User: The target is an acyl carrier protein from Paenibacillus, possibly a single domain of it, and the binder is a 92-residue minibinder.

Target: MIADMNAIDEKVSRIVGKVLQHKHPIAMDQVLYPYGLDSMKIIELIVQLEDQFNILLDDNELYFENFSNKRDIIARVKRKLYGQPY

Starting binder: REELREREREERRPIIRARAEEVIRIRARTNPGSEEGQELIYAIILETLRELPEIIRGEPGVETEEEYREEVREARRDLFEILEEFEEELEQ

Predicted starting complex, target first:
Amino acid sequence: MIADMNAIDEKVSRIVGKVLQHKHPIAMDQVLYPYGLDSMKIIELIVQLEDQFNILLDDNELYFENFSNKRDIIARVKRKLYGQPY
Amino acid sequence: REELREREREERRPIIRARAEEVIRIRARTNPGSEEGQELIYAIILETLRELPEIIRGEPGVETEEEYREEVREARRDLFEILEEFEEELEQ
């Protein structure tokens, strides 16, 4: 429902903040790599997203560019939850 | 079937650990923020994340798509946990 959609945004923000160990909110379109998103953090982010939302990211969704900002991450999560269950 | 899935988890754990050890060896030999080191680490992680689904697809005890997805997530979680353990040792 509508509340579920807002909850997804908030949960993604919490996960990103935890992974990057960043206390302050990051803007939805802010590029994440200057905030510490590196190769090792990518695996943590993937694991947390898959676990917290009970989804599985496909091979073509694992590339670094898919995690550039919160907006893209949220859109990906919503697509996996509501668009294309496998 | 549950015993088969647990046995398969134990059998694939050395593979996951070997990949994590390879990452940690590169991290130990490069400066944090080294672009070359980050590219090598990324390649190994990406290859491992892609490899695990194929290994699991062939495992006895994994019969449904839901079971398959669960096992892939479990294996990817294992990779992260091993990497986190090694990273803590390096940063101390």

What is the site like?

Expert: It is a mostly helical surface where the target's hydrophobic M40, I43, V47, L56, L62 and F64 lie among acidic residues such as E44, E50, D51 and D59. The binder meets it with helices 2 and 3. All structures and binding effects here come from computation, not measurement.

User: In the first trial, does E87N undermine what the starting binder does well?

Expert: No, it is predicted to keep pace. Binder position 87, on helix 3, rests against target M40 as either glutamate or asparagine, so its charge seems unimportant. The start remains the working design.

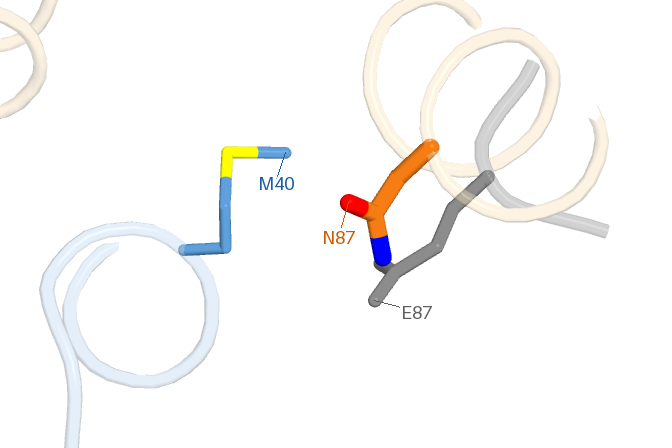
E87N beside target M40, with the old side chain gray, the new one orange and target residues blue. Only one of the repeated predictions is pictured each time, with dashes for its possible hydrogen bonds; a bond that most other predictions lack is treated as absent in the text.

User: Does Y42W reduce affinity for the target?

Expert: No, predicted affinity stays about level. On helix 2, binder Y42 touches target F64 and hydrogen-bonds to its backbone. Tryptophan loses that bond but also reaches target I42 and Y63, perhaps an even trade. The swap is not kept.

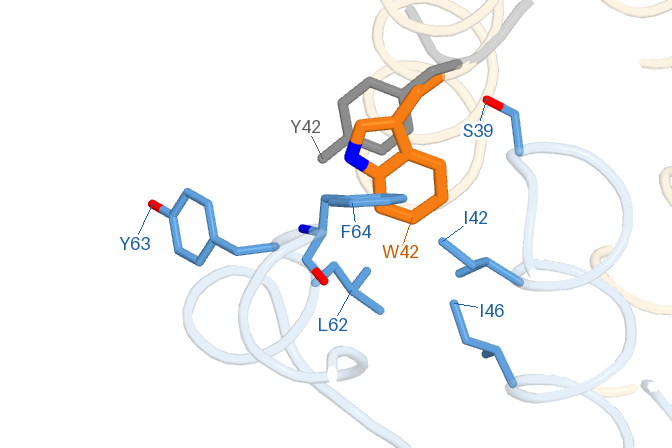
Y42W with target I42, Y63 and F64.

User: What happens to binding if we go with R27K+I45F+R76M?

Expert: It gets far weaker in the prediction, with no reliable pose. Binder R27 only grazes target M40, but I45 sits against target I43, and R76 forms a salt bridge with target E50 and a hydrogen bond to the L57 backbone. Methionine can replace neither link, and phenylalanine may crowd the interface, though the swaps cannot be separated.

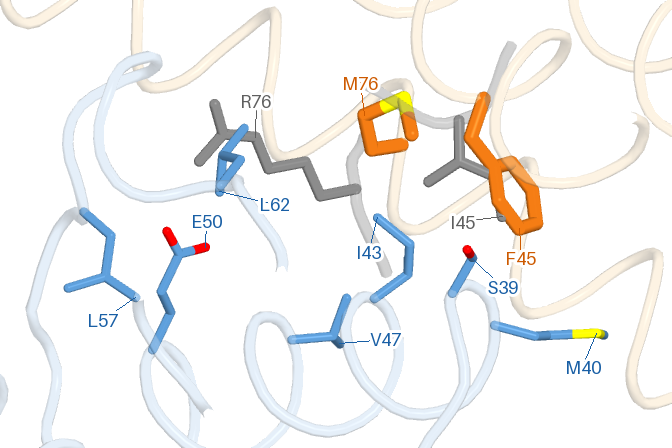
I45F and R76M with target I43, E50, L57 and L62.

User: What happens when the binder carries I41Y+L49I+E87V?

Expert: Binding probably deteriorates. Tyrosine at binder 41 only brushes target S39, where isoleucine sat snugly. Position 49 keeps target I43 but loses L62, while V87 still meets M40. Binder Q38 also loses some hydrogen bonding to target S39. A looser helix 2 may be the cause, and the working design stands.

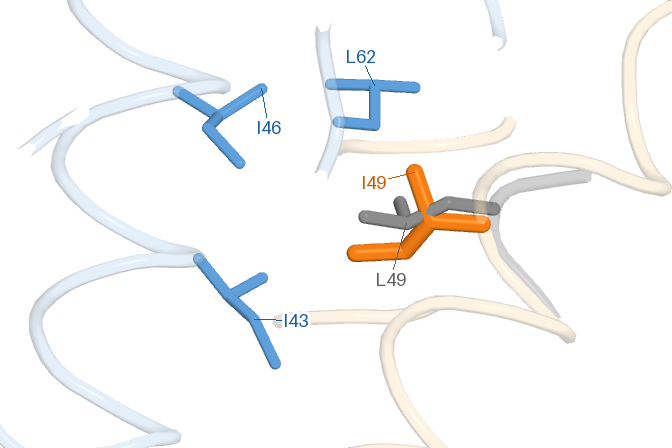
L49I with target I43, I46 and L62.

User: After R50H, how well does this binder bind?

Expert: Probably about as well as before. Binder R50, on helix 2, touches and hydrogen-bonds to target Y63. Histidine turns to target D59 instead, touching it and bonding to its backbone. One interaction seems to stand in for the other, and the swap is left behind.

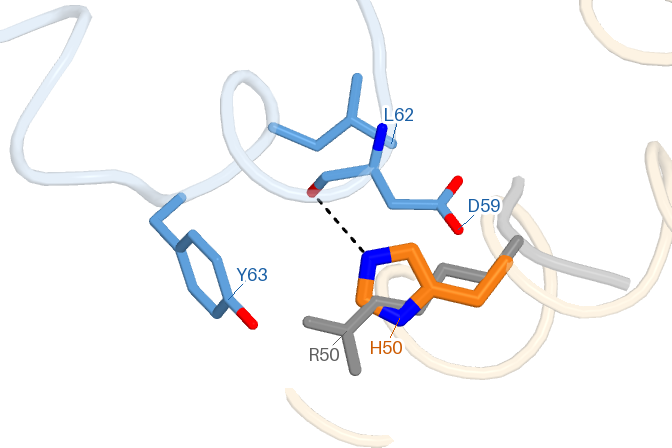
R50H with target D59, L62 and Y63.

User: Does R73Y undermine the working design?

Expert: Yes, the prediction is worse. From helix 3, binder R73 lies along target E50 and hydrogen-bonds to N54 and the I55 backbone. Tyrosine gives up those bonds for one to target D51. A long, positive side chain seems better suited to this loop and its acidic neighbors.

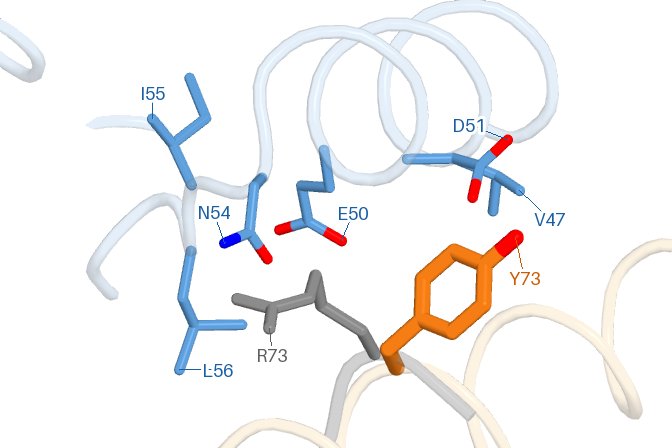
R73Y with target E50, D51, N54 and I55.

User: Does R69Y+V72L+F80L reduce affinity?

Expert: Yes, it lowers predicted affinity, so it is dropped. Binder positions 69 and 72 still touch target L56, and position 80 still covers target I43, E44 and V47. With the partners unchanged, the contacts do not explain the decline.

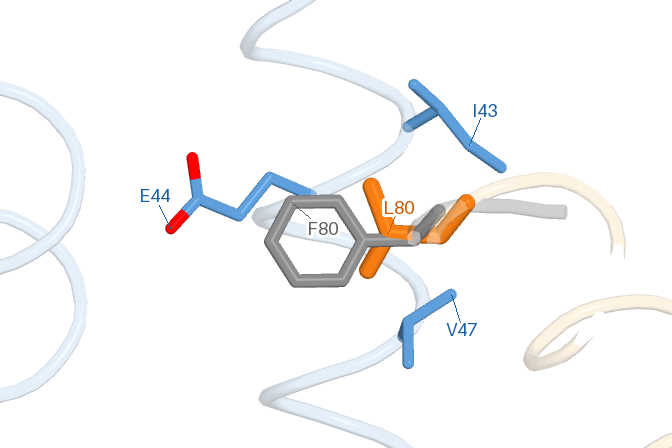
F80L with target I43, E44 and V47.

User: What happens if we go with E39K+F80L+E87Q?

Expert: Predicted binding improves, and this becomes the working design. Binder E39 has no lasting contact, whereas lysine reaches target F64. L80 and Q87 keep their predecessors' partners, and nearby binder E35 and Q38 pick up target Y33 and D38, respectively. Shedding negative charge may suit this acidic surface, but no swap earns the credit alone.

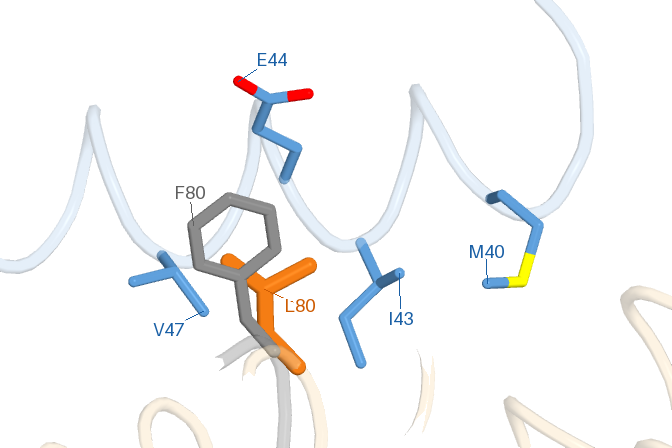
F80L with target M40, I43, E44 and V47.

User: What happens when the binder carries R1S?

Expert: Binding probably improves, and the swap carries forward. Neither residue at the binder's N-terminus makes steady contact with the target, so the interface offers no explanation.

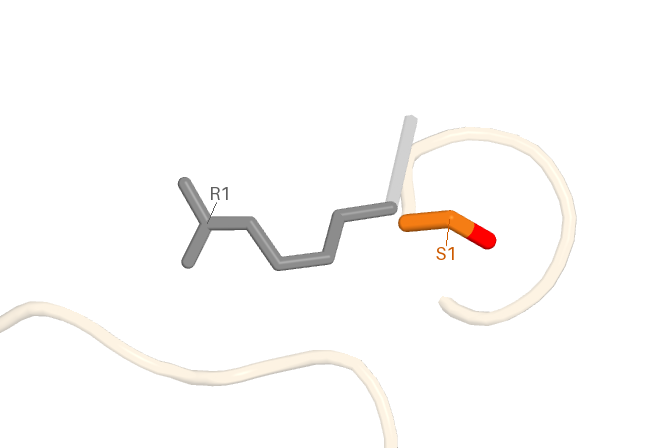
R1S, with no target residue close enough to draw.

User: After R50I, how well does it bind?

Expert: Probably better than before, so I50 joins the working design. By now binder R50 simply rests on target D59, and isoleucine does the same. Elsewhere, binder K39 gains a salt bridge with target E65, while L49 loses target I43. The gain may come from a small shift in how helix 2 sits.

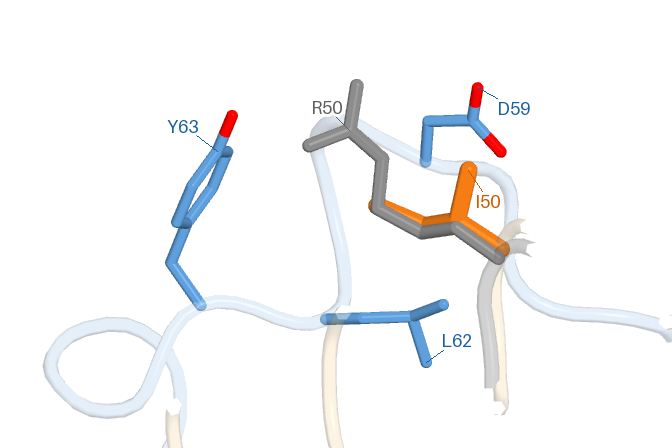
R50I with target D59, L62 and Y63.

User: Does Q38I+L49Q+R76E undermine the working design?

Expert: Yes, severely: the prediction finds no convincing bound arrangement. Isoleucine lacks the amide that binder Q38 offers target S39, glutamine puts a polar group against target L62, and E76 would face the like charge of target E50. Any of these could contribute, and none is kept.

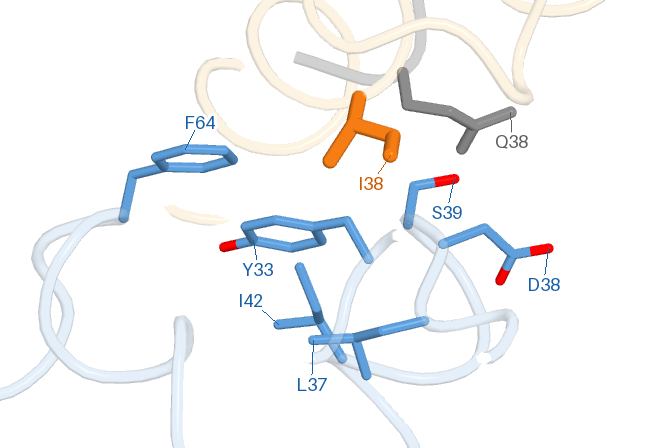
Q38I with target Y33, D38 and S39.

User: Does Q38E+Y42W+E89R reduce affinity?

Expert: Yes, predicted affinity falls. Binder E38 still hydrogen-bonds to target S39 but brings negative charge close to target D38. W42 loses target Y63 and the bond that Y42 now makes to the L62 backbone, while position 89 stays off the interface. Binder S34 and E35 also let go of target Y33, and a new salt bridge from binder R27 to target D38 apparently cannot compensate.

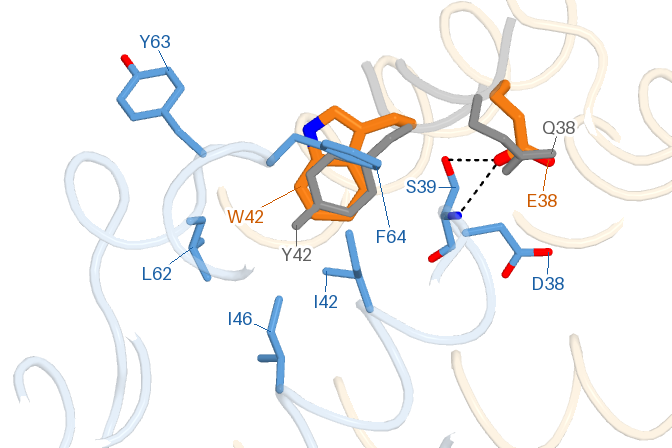
Y42W and Q38E with target D38, S39, L62 and Y63.

User: What happens if we go with S34Y+I50N+R76M?

Expert: Predicted binding gets much weaker, and no dependable pose emerges. In the working design, binder S34 makes a backbone hydrogen bond to target Y33, and I50 touches target D59. Losing R76's links to target E50 and L57 is again a suspect, although the other swaps could matter too.

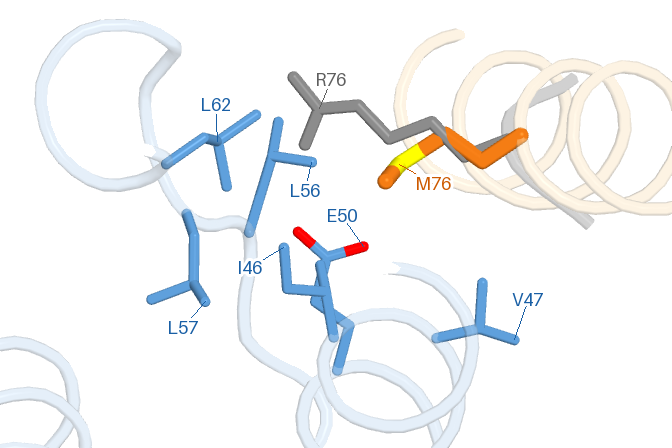
R76M with target E50, L56 and L57.

User: What happens when the binder carries L46A+R76L+E84R?

Expert: Binding probably deteriorates sharply. Binder L46 fits against target L62 and Y63, where alanine is too short to do much. L76 touches target V47 but abandons E50 and L57, and the hold on target Y33 goes too. R84 turns a likely repulsion with target E44 into a salt bridge, yet that does not rescue the set.

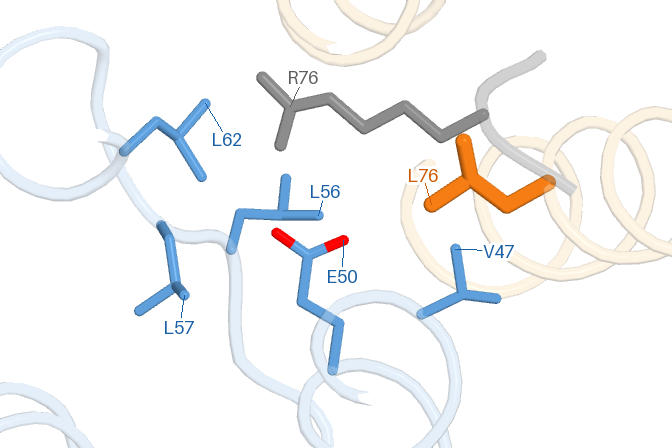
R76L with target V47, E50 and L57.

User: After I50M+R77K+L80I, how well does it bind?

Expert: Probably far less well than before. Binder M50 adds target L62 to its contact with D59, K77 preserves the salt bridge to target D51, and I80 keeps leucine's partners. Binder S34 and E35 release target Y33, but the local contacts hardly account for so large a drop.

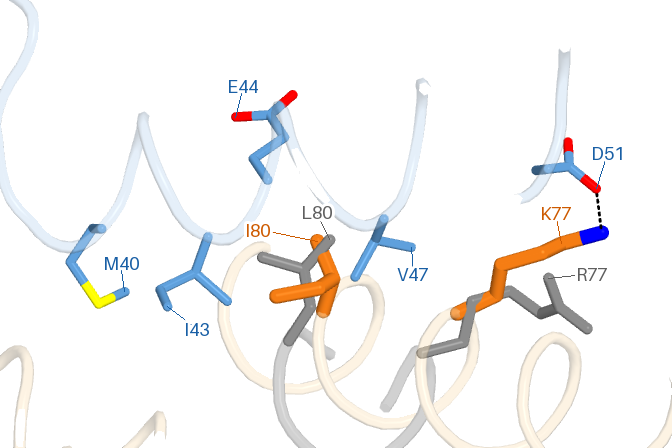
L80I and R77K with target I43, E44, V47 and D51.

User: Does Y42W alone undermine the current working design?

Expert: Yes, this time the prediction is worse. Tryptophan retains the bond to the target's L62 backbone and exchanges target Y63 for I46, while binder S34 and E35 lose target Y33. The larger ring may disturb contacts that the starting binder lacked, which would fit its earlier neutral result. Y42 stays.

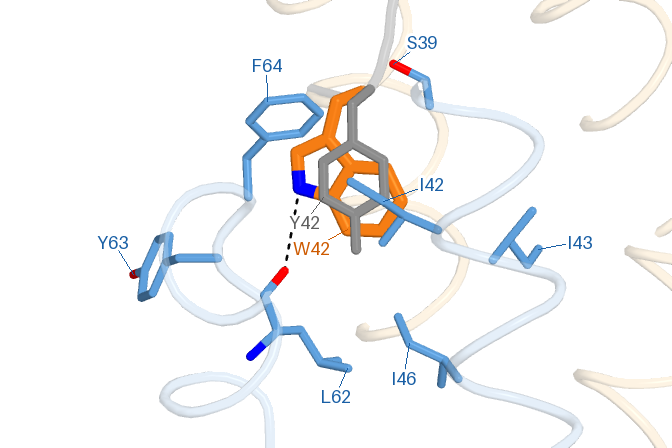
Y42W with target I46, L62, Y63 and F64.

User: Does I50P reduce affinity?

Expert: Yes, predicted affinity drops a great deal. Proline still touches target D59, but it has no backbone NH and tends to distort helices. That may explain why, further along helix 2, binder E35 and K39 lose target F64, and the adjoining S34 loses target Y33.

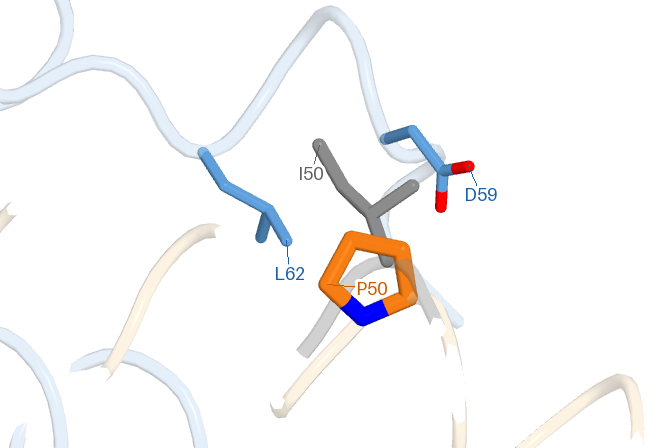
I50P with target D59 and L62.

User: Which design comes out best overall?

Expert: The one carrying R1S+E39K+R50I+F80L+E87Q. It is predicted to bind far better than the start, with a confidently modelled interface.

Final binder: SEELREREREERRPIIRARAEEVIRIRARTNPGSEEGQKLIYAIILETLIELPEIIRGEPGVETEEEYREEVREARRDLLEILEEFQEELEQ

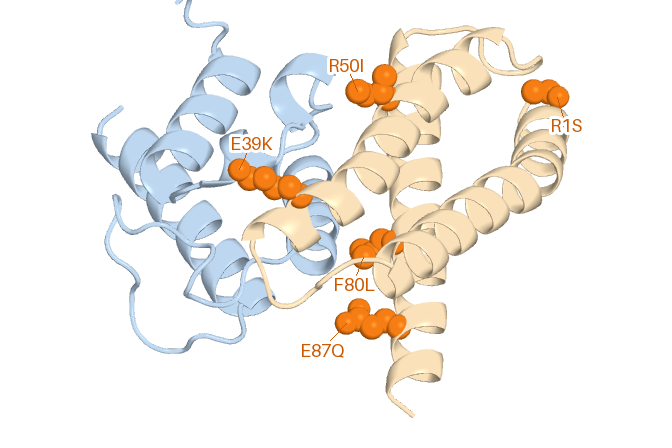
The final complex, with the target pale blue, the binder pale orange and side chains that differ from the start as orange spheres.

User: So what does this target want from a binder?

Expert: The predictions favor a hydrophobic center with polar anchors around it. Binder I45, L46, L49, L79, L80 and L83 cover the patch formed by target M40, I43, V47 and L62, though swaps there are only tested in combinations.

On helix 3, they favor arginines facing the acidic edge: binder R73 at target N54 and I55, R76 at E50 and L57, and R77 at D51. R73 has direct support from a single swap. Every design lacking R76 fares far worse, but each carries other swaps too.

On helix 2, the favored set is a neutral hydrogen-bonding Q38 at target S39, a positive K39 by target F64 and E65, tyrosine at binder 42 and isoleucine at 50. Contact from binder S34 and E35 to target Y33 also looks worth preserving, since it fades in several weaker designs.

The predictions argue against proline at binder 50, tyrosine at 73 and, in the improved design, tryptophan at 42. More tentatively, they discourage shrinking L46 or placing acidic side chains beside target D38 and E50.